Q: One tyrosine stands out on the helical surface where this nanobody docks, with much of the interface gathered around it. What are the two partners? The target is a DUF2096 domain-containing protein from an unclassified Bathyarchaeota archaeon, possibly just one domain of it: MNYEPAWRVLEALVLDLKKKHVIVLPDLIDDLKSAQTLINIYKTDPTALEVVTQIETYFETLESNLLYLAGSDVGEDYANAWLRRLYEARMQGGRETPPGRSRFVSGVPKGEYWIRIQLSDLIRDEEVDTLLAQRGLISEAQANGYRLIYGKKENVTAFIKEVSEKLRRQKPPTSK
The starting nanobody is: EVQLVESGGGLVQAGGSLRLSCVASGIGANTNSMAWYRQPPGNERDWVATIYGKLTDYADSVKGRFTVSRDNAKNTLYLQMNSLEPEDTATYYCWDYWNNIWGQGTLVTVSS

The predicted pose of the binder on its target:
Amino acid sequence: MNYEPAWRVLEALVLDLKKKHVIVLPDLIDDLKSAQTLINIYKTDPTALEVVTQIETYFETLESNLLYLAGSDVGEDYANAWLRRLYEARMQGGRETPPGRSRFVSGVPKGEYWIRIQLSDLIRDEEVDTLLAQRGLISEAQANGYRLIYGKKENVTAFIKEVSEKLRRQKPPTSK
Amino acid sequence: EVQLVESGGGLVQAGGSLRLSCVASGIGANTNSMAWYRQPPGNERDWVATIYGKLTDYADSVKGRFTVSRDNAKNTLYLQMNSLEPEDTATYYCWDYWNNIWGQGTLVTVSS
């Protein structure tokens, strides 16, 4: 499942509601940012079922609250137009190939496992470097805060699980 | 895992009515966020109706004739189809928004 299209619809809805002077509570904005973070992690490890559950929980909260505001404060036709966009985005996300595939080629030894992940806004670079060193993983910086991480499959997988757990412990904003 | 099973299709004369059911079963099954689609013979799958919480929406071709509803206690989604026309002949599918899964479909044939 690719959650990015649906996330962009939710972001656009928040912006459009604000443009219409509808009050969108800060907790919903925080939930939107937390969902984006988890989506980025999921792109690097599509087998992390706990991350999927968290993304779905944030989406349920965001969708329910934002569609309610859209219907109550703007109108039913407006809310239905956004709902149709959400359904289209969710259906589109089901057709895409698994994330984690990259055009990046040279520099990774043949047969080694690799991921490309963006953690710069989530975890300090020094902490990421420490986690990588603990597992004997090699990291190369890339554009826009992305890192190419590679090594033995079990070690890369363990790193992803540890990062996911750390981000969960940072307790993203709780929805009502 | 969640499974969707449609039922209630059949042969009906033009002007008649049918009610389709879609039963959602399995861990995490619910009917809060679902849709109906249909695939006419030899054609692509078309959207029919959407339900999300209290919101409902319909394709223009079925507005005023079709009504989507749910019974949460039975985890069942319904499509009430009135004033059926031969153009409504299709296989009808339910779709679960949360799980992004389809049912197997139920055939509706409307004869003149």

A: That tyrosine is the target's Y87. Around it lie a greasy patch (L67, A79, L83), an acidic patch (E56, E60, E63) and basic R84 and R90. The binder's three variable loops, CDR1 to CDR3, meet this surface, helped by a few framework residues. Binder numbers simply count along the chain shown. The effects discussed here are what a structure prediction model expects, and real binding may differ.

Q: Start with I51->G in CDR2. In the baseline, the backbone of binder I51 hydrogen-bonds to target Y87. Would you expect the edit to loosen this binder's hold on the target?

A: Yes, the hold is predicted to loosen plainly, so the baseline stays as it was. The model no longer settles on a confident placement, so there are no new contacts to read. Glycine still has a backbone, but it lacks a side chain and is more flexible, which may leave the loop less well held.

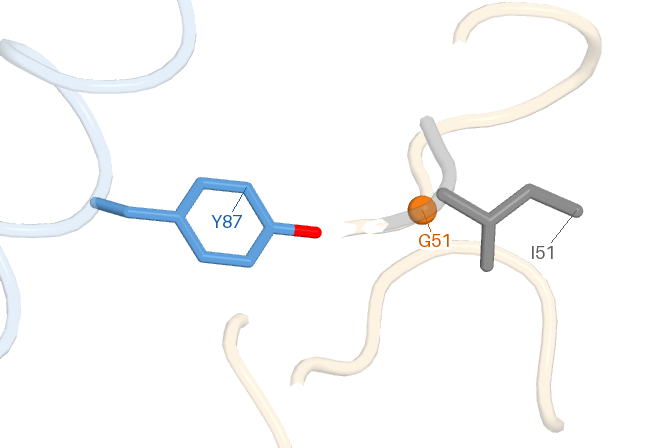
Close-up of I51->G on the binder, old side chain gray and new one orange, with target residue Y87 in blue. Throughout, dashed lines are the polar contacts of just the one model drawn; the text counts only contacts that most of the models share.

Q: Next is Y97->L in CDR3. Binder Y97 hydrogen-bonds to target E63, lies against E63, Y87 and R90, and makes a backbone hydrogen bond to R90. Would this variant hurt the binder's grip on the target?

A: Yes, it is predicted to weaken binding plainly, and the baseline is unchanged. Again the model gives no placement to trust. Leucine is greasy but has no hydroxyl and no aromatic ring, so it can't replace the side-chain hydrogen bond to E63. That is a likely reason for the loss.

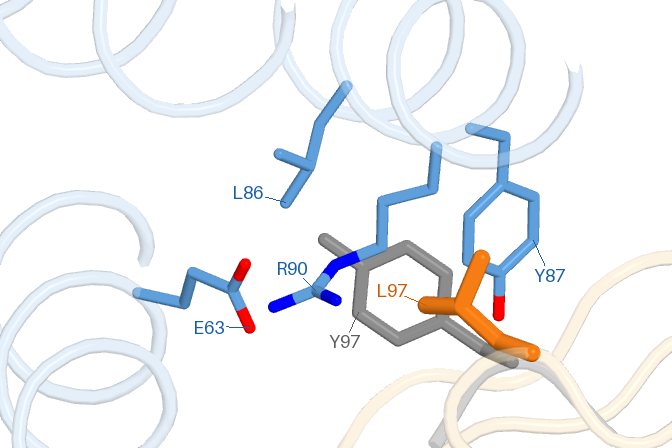
Close-up of Y97->L on the binder, with target residues E63, L86, Y87 and R90.

Q: What about Y97->N, at the same position and with the same starting contacts to E63, Y87 and R90? Would it hurt how this binder sticks to the target?

A: Yes, it's predicted to hurt, again plainly, and the baseline carries on without it. No reliable pose emerges. Asparagine is polar and can hydrogen-bond, but it is much smaller than tyrosine and not aromatic, so polarity alone is probably not enough here.

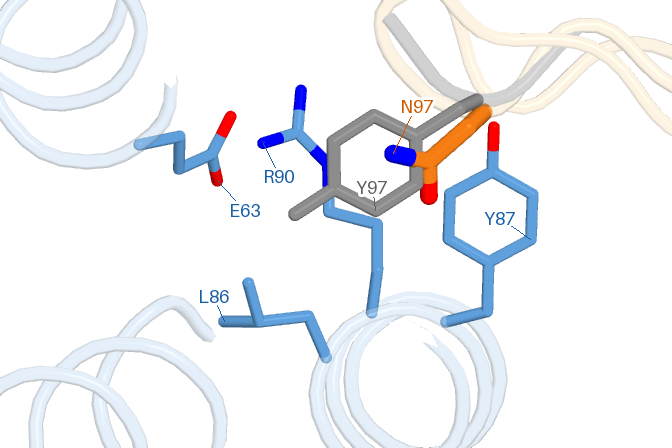
Close-up of Y97->N, the variant laid onto the earlier design's pose, with target residues E63, L86, Y87 and R90.

Q: Now Y52->H in CDR2. Binder Y52 hydrogen-bonds to target E63 and packs against L67, L83 and Y87. Predict the outcome for complex formation with the target.

A: Complex formation is predicted to be strongly favoured, and Y52->H enters the baseline. H52 gives up E63 and L67, keeps L83 and Y87, and gains a hydrogen bond to Y87. The binder also shifts: the backbone of Y58 now bonds to R84 and W98 reaches R90, while the I51 backbone bond to Y87 is lost. Histidine is smaller than tyrosine yet still aromatic and polar, which may let the loop settle better around Y87.

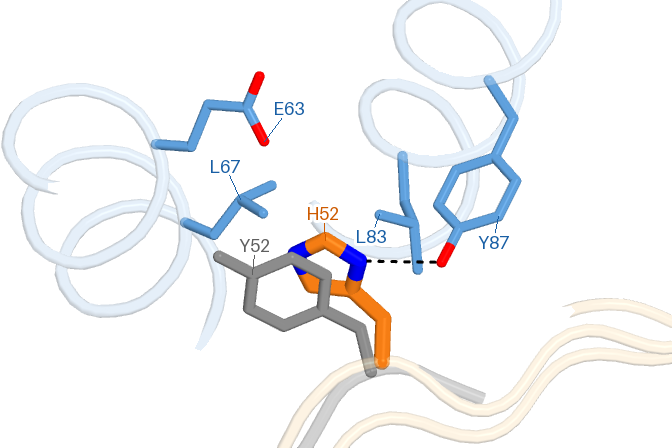
Close-up of Y52->H, the old binder laid onto the new pose, with target residues E63, L67, L83 and Y87.

Q: Take T56->V in CDR2. Binder T56 touches the target through its backbone, which hydrogen-bonds to N80. Would you expect the edit to loosen the hold?

A: No, the hold is predicted to be about the same, and the baseline keeps T56. V56 makes the same backbone bond to N80, although the pose shifts and the Y58 backbone bond to R84 disappears. Since the contact at this position doesn't depend on the side chain, swapping threonine for a valine of similar size plausibly matters little.

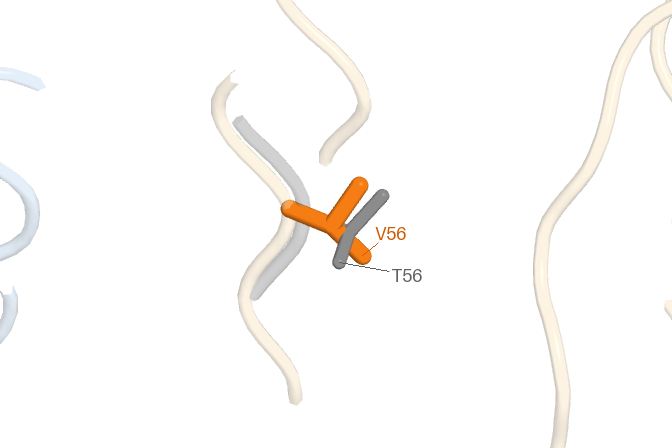
Close-up of T56->V, the old binder laid onto the new pose, with no target residue near enough to be drawn.

Q: Return to position 52 with H52->S. In the current baseline, binder H52 packs against target L83 and Y87 and hydrogen-bonds to Y87. Would this variant hurt the binder's grip?

A: Yes, it is predicted to weaken binding by a wide margin, so H52 stays in the baseline. The model can't place the variant with confidence. Serine can hydrogen-bond, but it is small and has no ring to fill the space beside L83 and Y87, which probably accounts for the drop.

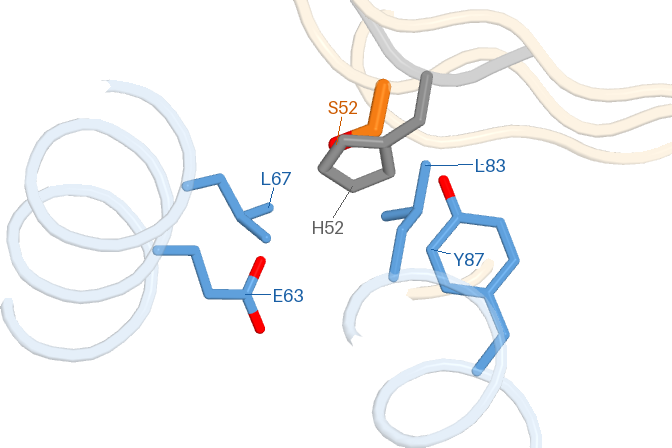
Close-up of H52->S on the binder, with target residues E63, L67, L83 and Y87.

Q: Consider L55->P, also in CDR2. Binder L55 packs into the greasy patch at target L67 and L83. Would it hurt how this binder sticks to the target?

A: Yes, a large loss is predicted, and the baseline keeps L55. No dependable pose comes out. Proline is nonpolar too, but its compact ring reaches less far than leucine and stiffens the backbone, so both the packing and the loop's shape may suffer.

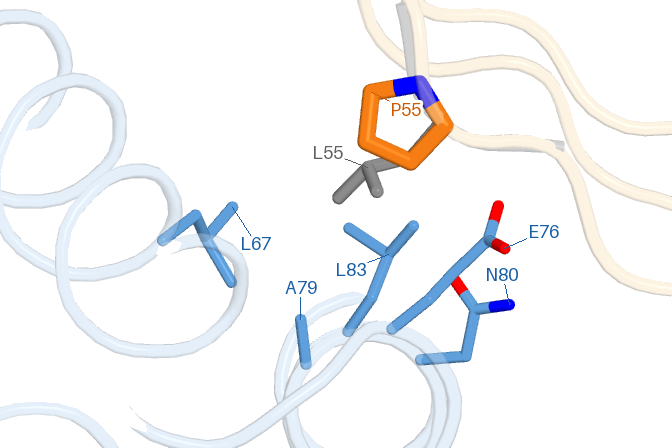
Close-up of L55->P, the variant laid onto the earlier design's pose, with target residues L67, E76, A79, N80 and L83.

Q: Turn to CDR1 and S33->R. Binder S33 makes only marginal contact with target Y87, and the acidic E63 is nearby. Predict the outcome for complex formation.

A: Complex formation is predicted to be strongly disfavoured, and S33 remains in the baseline. Yet R33 does form a salt bridge with E63. The pose shifts as well, with Y97 reaching L86 and W98 trading E63 for E56. These contacts don't explain so large a loss. They do show that an added salt bridge is no guarantee of a better predicted binder.

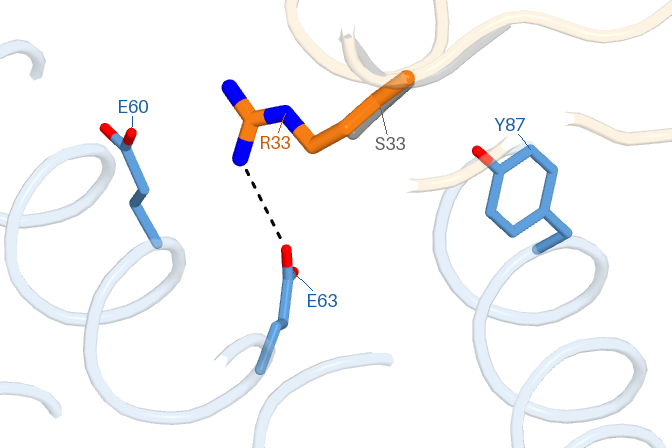
Close-up of S33->R, the old binder laid onto the new pose, with target residues E60, E63 and Y87.

Q: Back in CDR3, try N100->W. Binder N100 touches only target M1. Would you expect this edit to loosen the binder's hold?

A: No, it is predicted to tighten it plainly, and N100->W joins Y52->H in the baseline. W100 covers M1, R90, M91, G94 and R95, and its side chain hydrogen-bonds to the backbone of R90. The pose shifts a little, and W98 now also touches E56. A large aromatic side chain that can also hydrogen-bond probably gains from covering so much more surface than asparagine did.

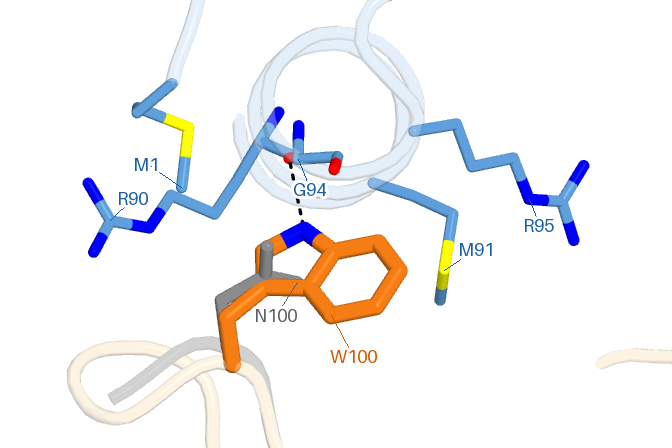
Close-up of N100->W on the binder, with target residues M1, R90, M91, G94 and R95.

Q: Next, T50->I in CDR2. Binder T50 packs against target L83 and Y87. Would the variant hurt the binder's grip?

A: Yes, it is predicted to weaken binding plainly, so the baseline keeps T50. I50 holds on to L83 and Y87 and adds R84, but the pose moves. The Y58 backbone bond to R84 goes, and W100 loses M91 and R95. The bulkier isoleucine may gain a local contact at the cost of better ones elsewhere.

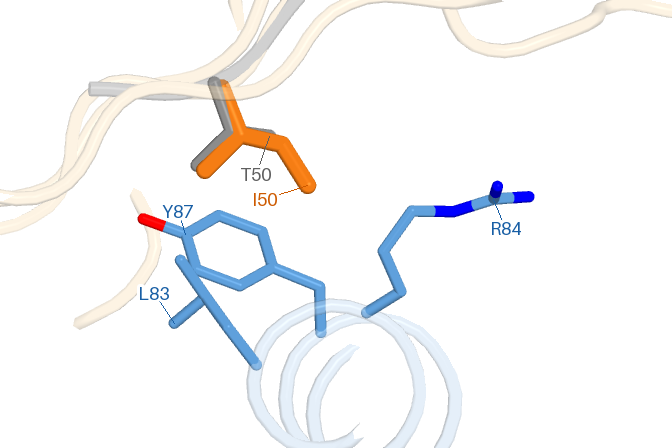
Close-up of T50->I on the binder, with target residues L83, R84 and Y87.

Q: What of W98->R in CDR3? Binder W98 packs against target E56, F59, E60, E63 and R90, and its backbone hydrogen-bonds to R90. Would the edit hurt how the binder sticks?

A: No, it should help, and plainly, according to the prediction. The baseline now carries Y52->H, N100->W and W98->R. R98 forms salt bridges with E56, E60 and E63 and keeps the backbone bond to R90. It gives up F59, sits near the like-charged R90, and the M34 backbone bond to Y87 is lost. A positive charge among three acids is the likely advantage.

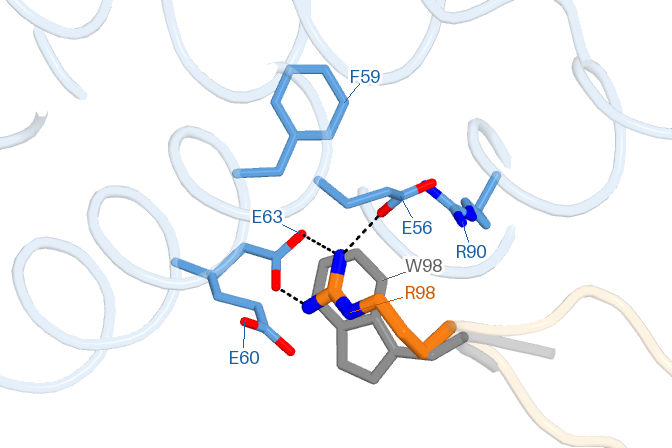
Close-up of W98->R on the binder, with target residues E56, F59, E60, E63 and R90.

Q: Now D57->K in CDR2. Binder D57 packs against target N80 and forms a salt bridge with R84. Predict the outcome for complex formation.

A: Complex formation is predicted to be strongly disfavoured, and D57 stays in the baseline. The model finds no convincing pose. Lysine reverses the charge, so an attraction to R84 would probably become a repulsion.

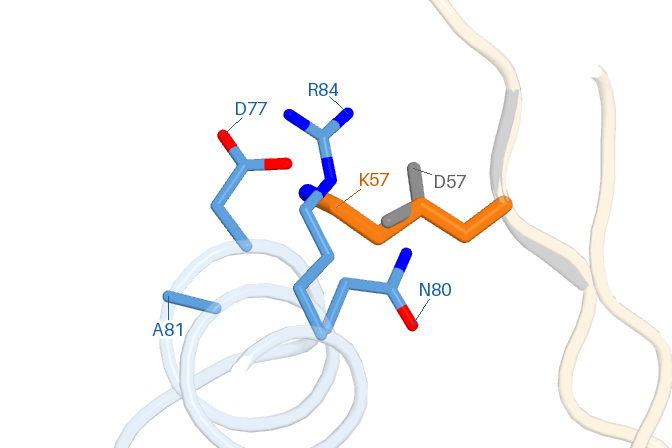
Close-up of D57->K, the variant laid onto the earlier design's pose, with target residues D77, N80, A81 and R84.

Q: Take Y97->F in the current baseline. Binder Y97 hydrogen-bonds to target E63, packs against E63, L86, Y87 and R90, and makes its backbone bond to R90. Would you expect the edit to loosen the hold?

A: Yes, it is predicted to loosen it greatly, and the baseline keeps Y97. No pose can be relied on. Phenylalanine keeps the ring and loses only the hydroxyl, so the missing hydrogen bond to E63 is the natural suspect.

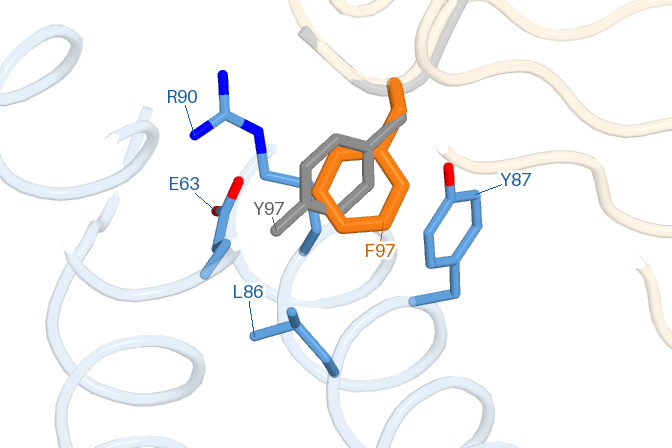
Close-up of Y97->F, the variant laid onto the earlier design's pose, with target residues E63, L86, Y87 and R90.

Q: And Y97->L again, this time with H52, R98 and W100 in the baseline and the same Y97 contacts? Would this variant hurt the binder's grip?

A: Yes, a large weakening is predicted, so Y97 stays. This time there is a pose to read. L97 keeps Y87, R90 and the backbone bond to R90, but loses E63 and L86. The binder shifts, R98 drops its salt bridge with E60, and M34 regains its backbone bond to Y87. Leucine can't supply the lost side-chain hydrogen bond, which fits the result.

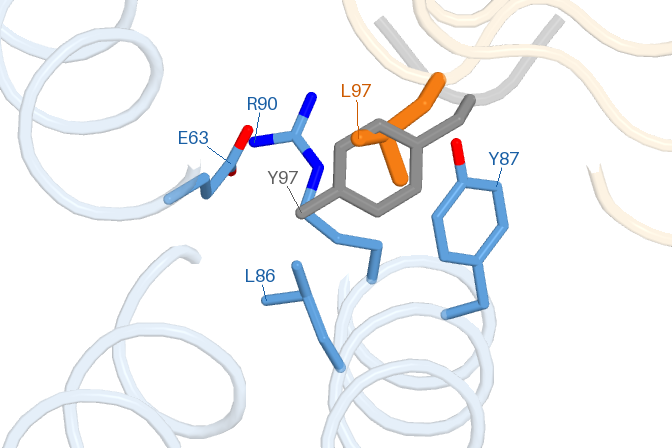
Close-up of Y97->L in the later baseline, with target residues E63, L86, Y87 and R90.

Q: Try D57->N, where binder D57 packs against target N80 and pairs with R84. Would it hurt how the binder sticks?

A: Yes, it's predicted to hurt badly, and the baseline is unchanged. Confidence in the pose is lost. Asparagine is close to aspartate in size but carries no charge, so the salt bridge with R84 can't form, which points to the charge as the important feature.

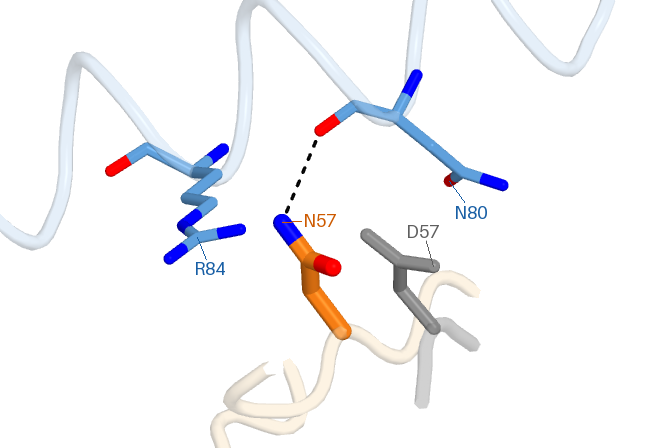
Close-up of D57->N on the binder, with target residues N80 and R84.

Q: Return to CDR1 with S33->D. Binder S33 still has only a slight contact with target Y87. Predict the outcome for complex formation.

A: Complex formation is predicted to be plainly disfavoured, and S33 stays in the baseline. D33 lies close to target E60, another negative charge, so repulsion is a reasonable explanation.

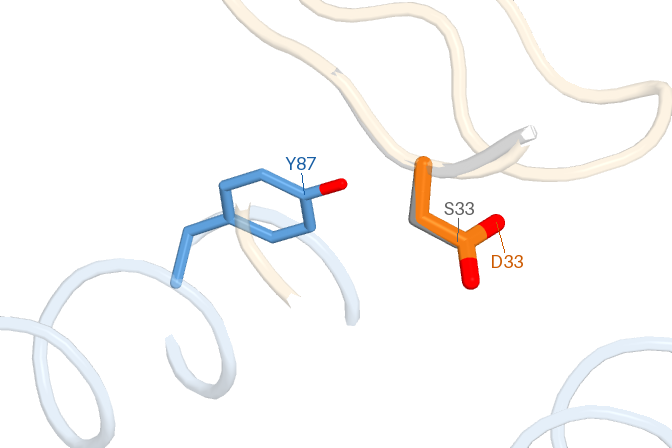
Close-up of S33->D, the old binder laid onto the new pose, with target residue Y87.

Q: Then S33->R once more, now that the baseline has R98 beside the same acidic patch. S33 itself still only grazes target Y87. Would you expect the edit to loosen the hold?

A: Yes, it is predicted to loosen it plainly, and S33 is kept. R33 packs against E60 and forms a salt bridge with E63, but R98 loses its salt bridges with E56 and E63 and its packing on E60. The two arginines may be competing for the same acids, though that can't explain the earlier loss, when position 98 was tryptophan.

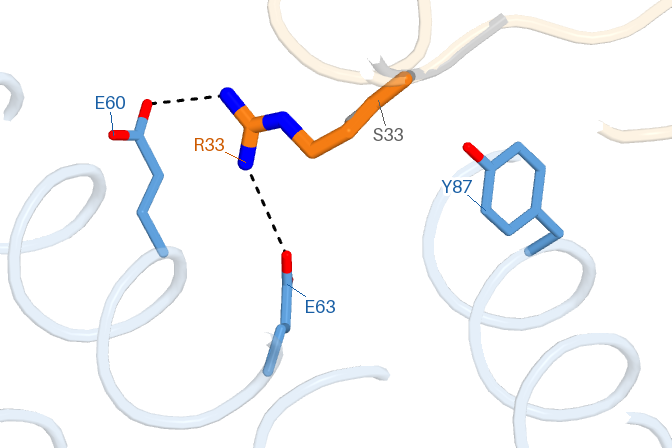
Close-up of S33->R in the later baseline, with target residues E60, E63 and Y87.

Q: Finally, R98->Q. Binder R98 has salt bridges with target E56, E60 and E63, packs against E56 and E60, and makes a backbone bond to R90. Would this variant hurt the binder's grip?

A: Yes, it is predicted to weaken binding severely, so the baseline keeps R98. No trustworthy pose remains. Glutamine is polar but uncharged, so it can't form those salt bridges, the probable reason for the loss.

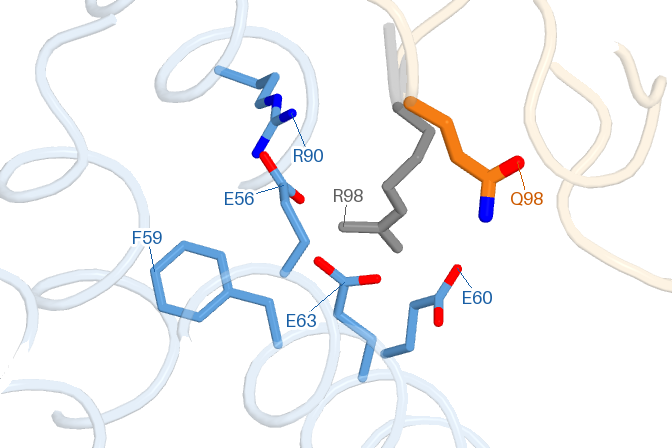
Close-up of R98->Q, the variant laid onto the earlier design's pose, with target residues E56, F59, E60, E63 and R90.

Q: So which design comes out best?

A: The baseline with Y52->H, N100->W and W98->R, which is predicted to be far better than the start, with a confident interface. Its sequence is: EVQLVESGGGLVQAGGSLRLSCVASGIGANTNSMAWYRQPPGNERDWVATIHGKLTDYADSVKGRFTVSRDNAKNTLYLQMNSLEPEDTATYYCWDYRNWIWGQGTLVTVSS

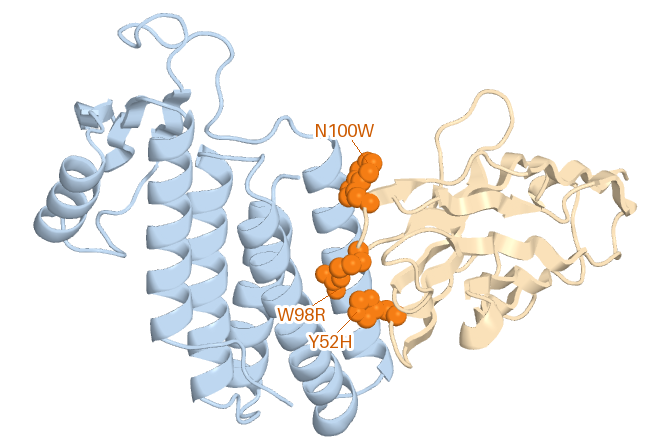
The whole final complex, target pale blue and binder pale orange, with the side chains that differ from the start as orange spheres.

Q: What does this target want from a binder?

A: The predictions favor a different side chain for each part of the surface. Beside Y87 and L83, position 52 does best with histidine; tyrosine ranks lower, and serine fails badly. Position 97 needs tyrosine, with both its ring and its hydroxyl, because leucine, asparagine and phenylalanine all lose out. Position 98, facing E56, E60 and E63, favors arginine's positive charge over tryptophan, and far more over neutral glutamine. Position 100 favors a broad tryptophan across M1, R90, M91, G94 and R95. Position 57 needs aspartate's negative charge opposite R84.

Near the greasy patch, keep leucine at 55 and avoid proline. Keep threonine at 50, where isoleucine disturbs contacts elsewhere, and avoid glycine at 51. Position 56 tolerates valine, as its contact comes from the backbone. At 33, leave the small serine: aspartate and arginine both rank worse, even though arginine reaches an acid. The broader lesson is to match charge and shape where the surface calls for them, and to check what a new contact costs the rest of the interface.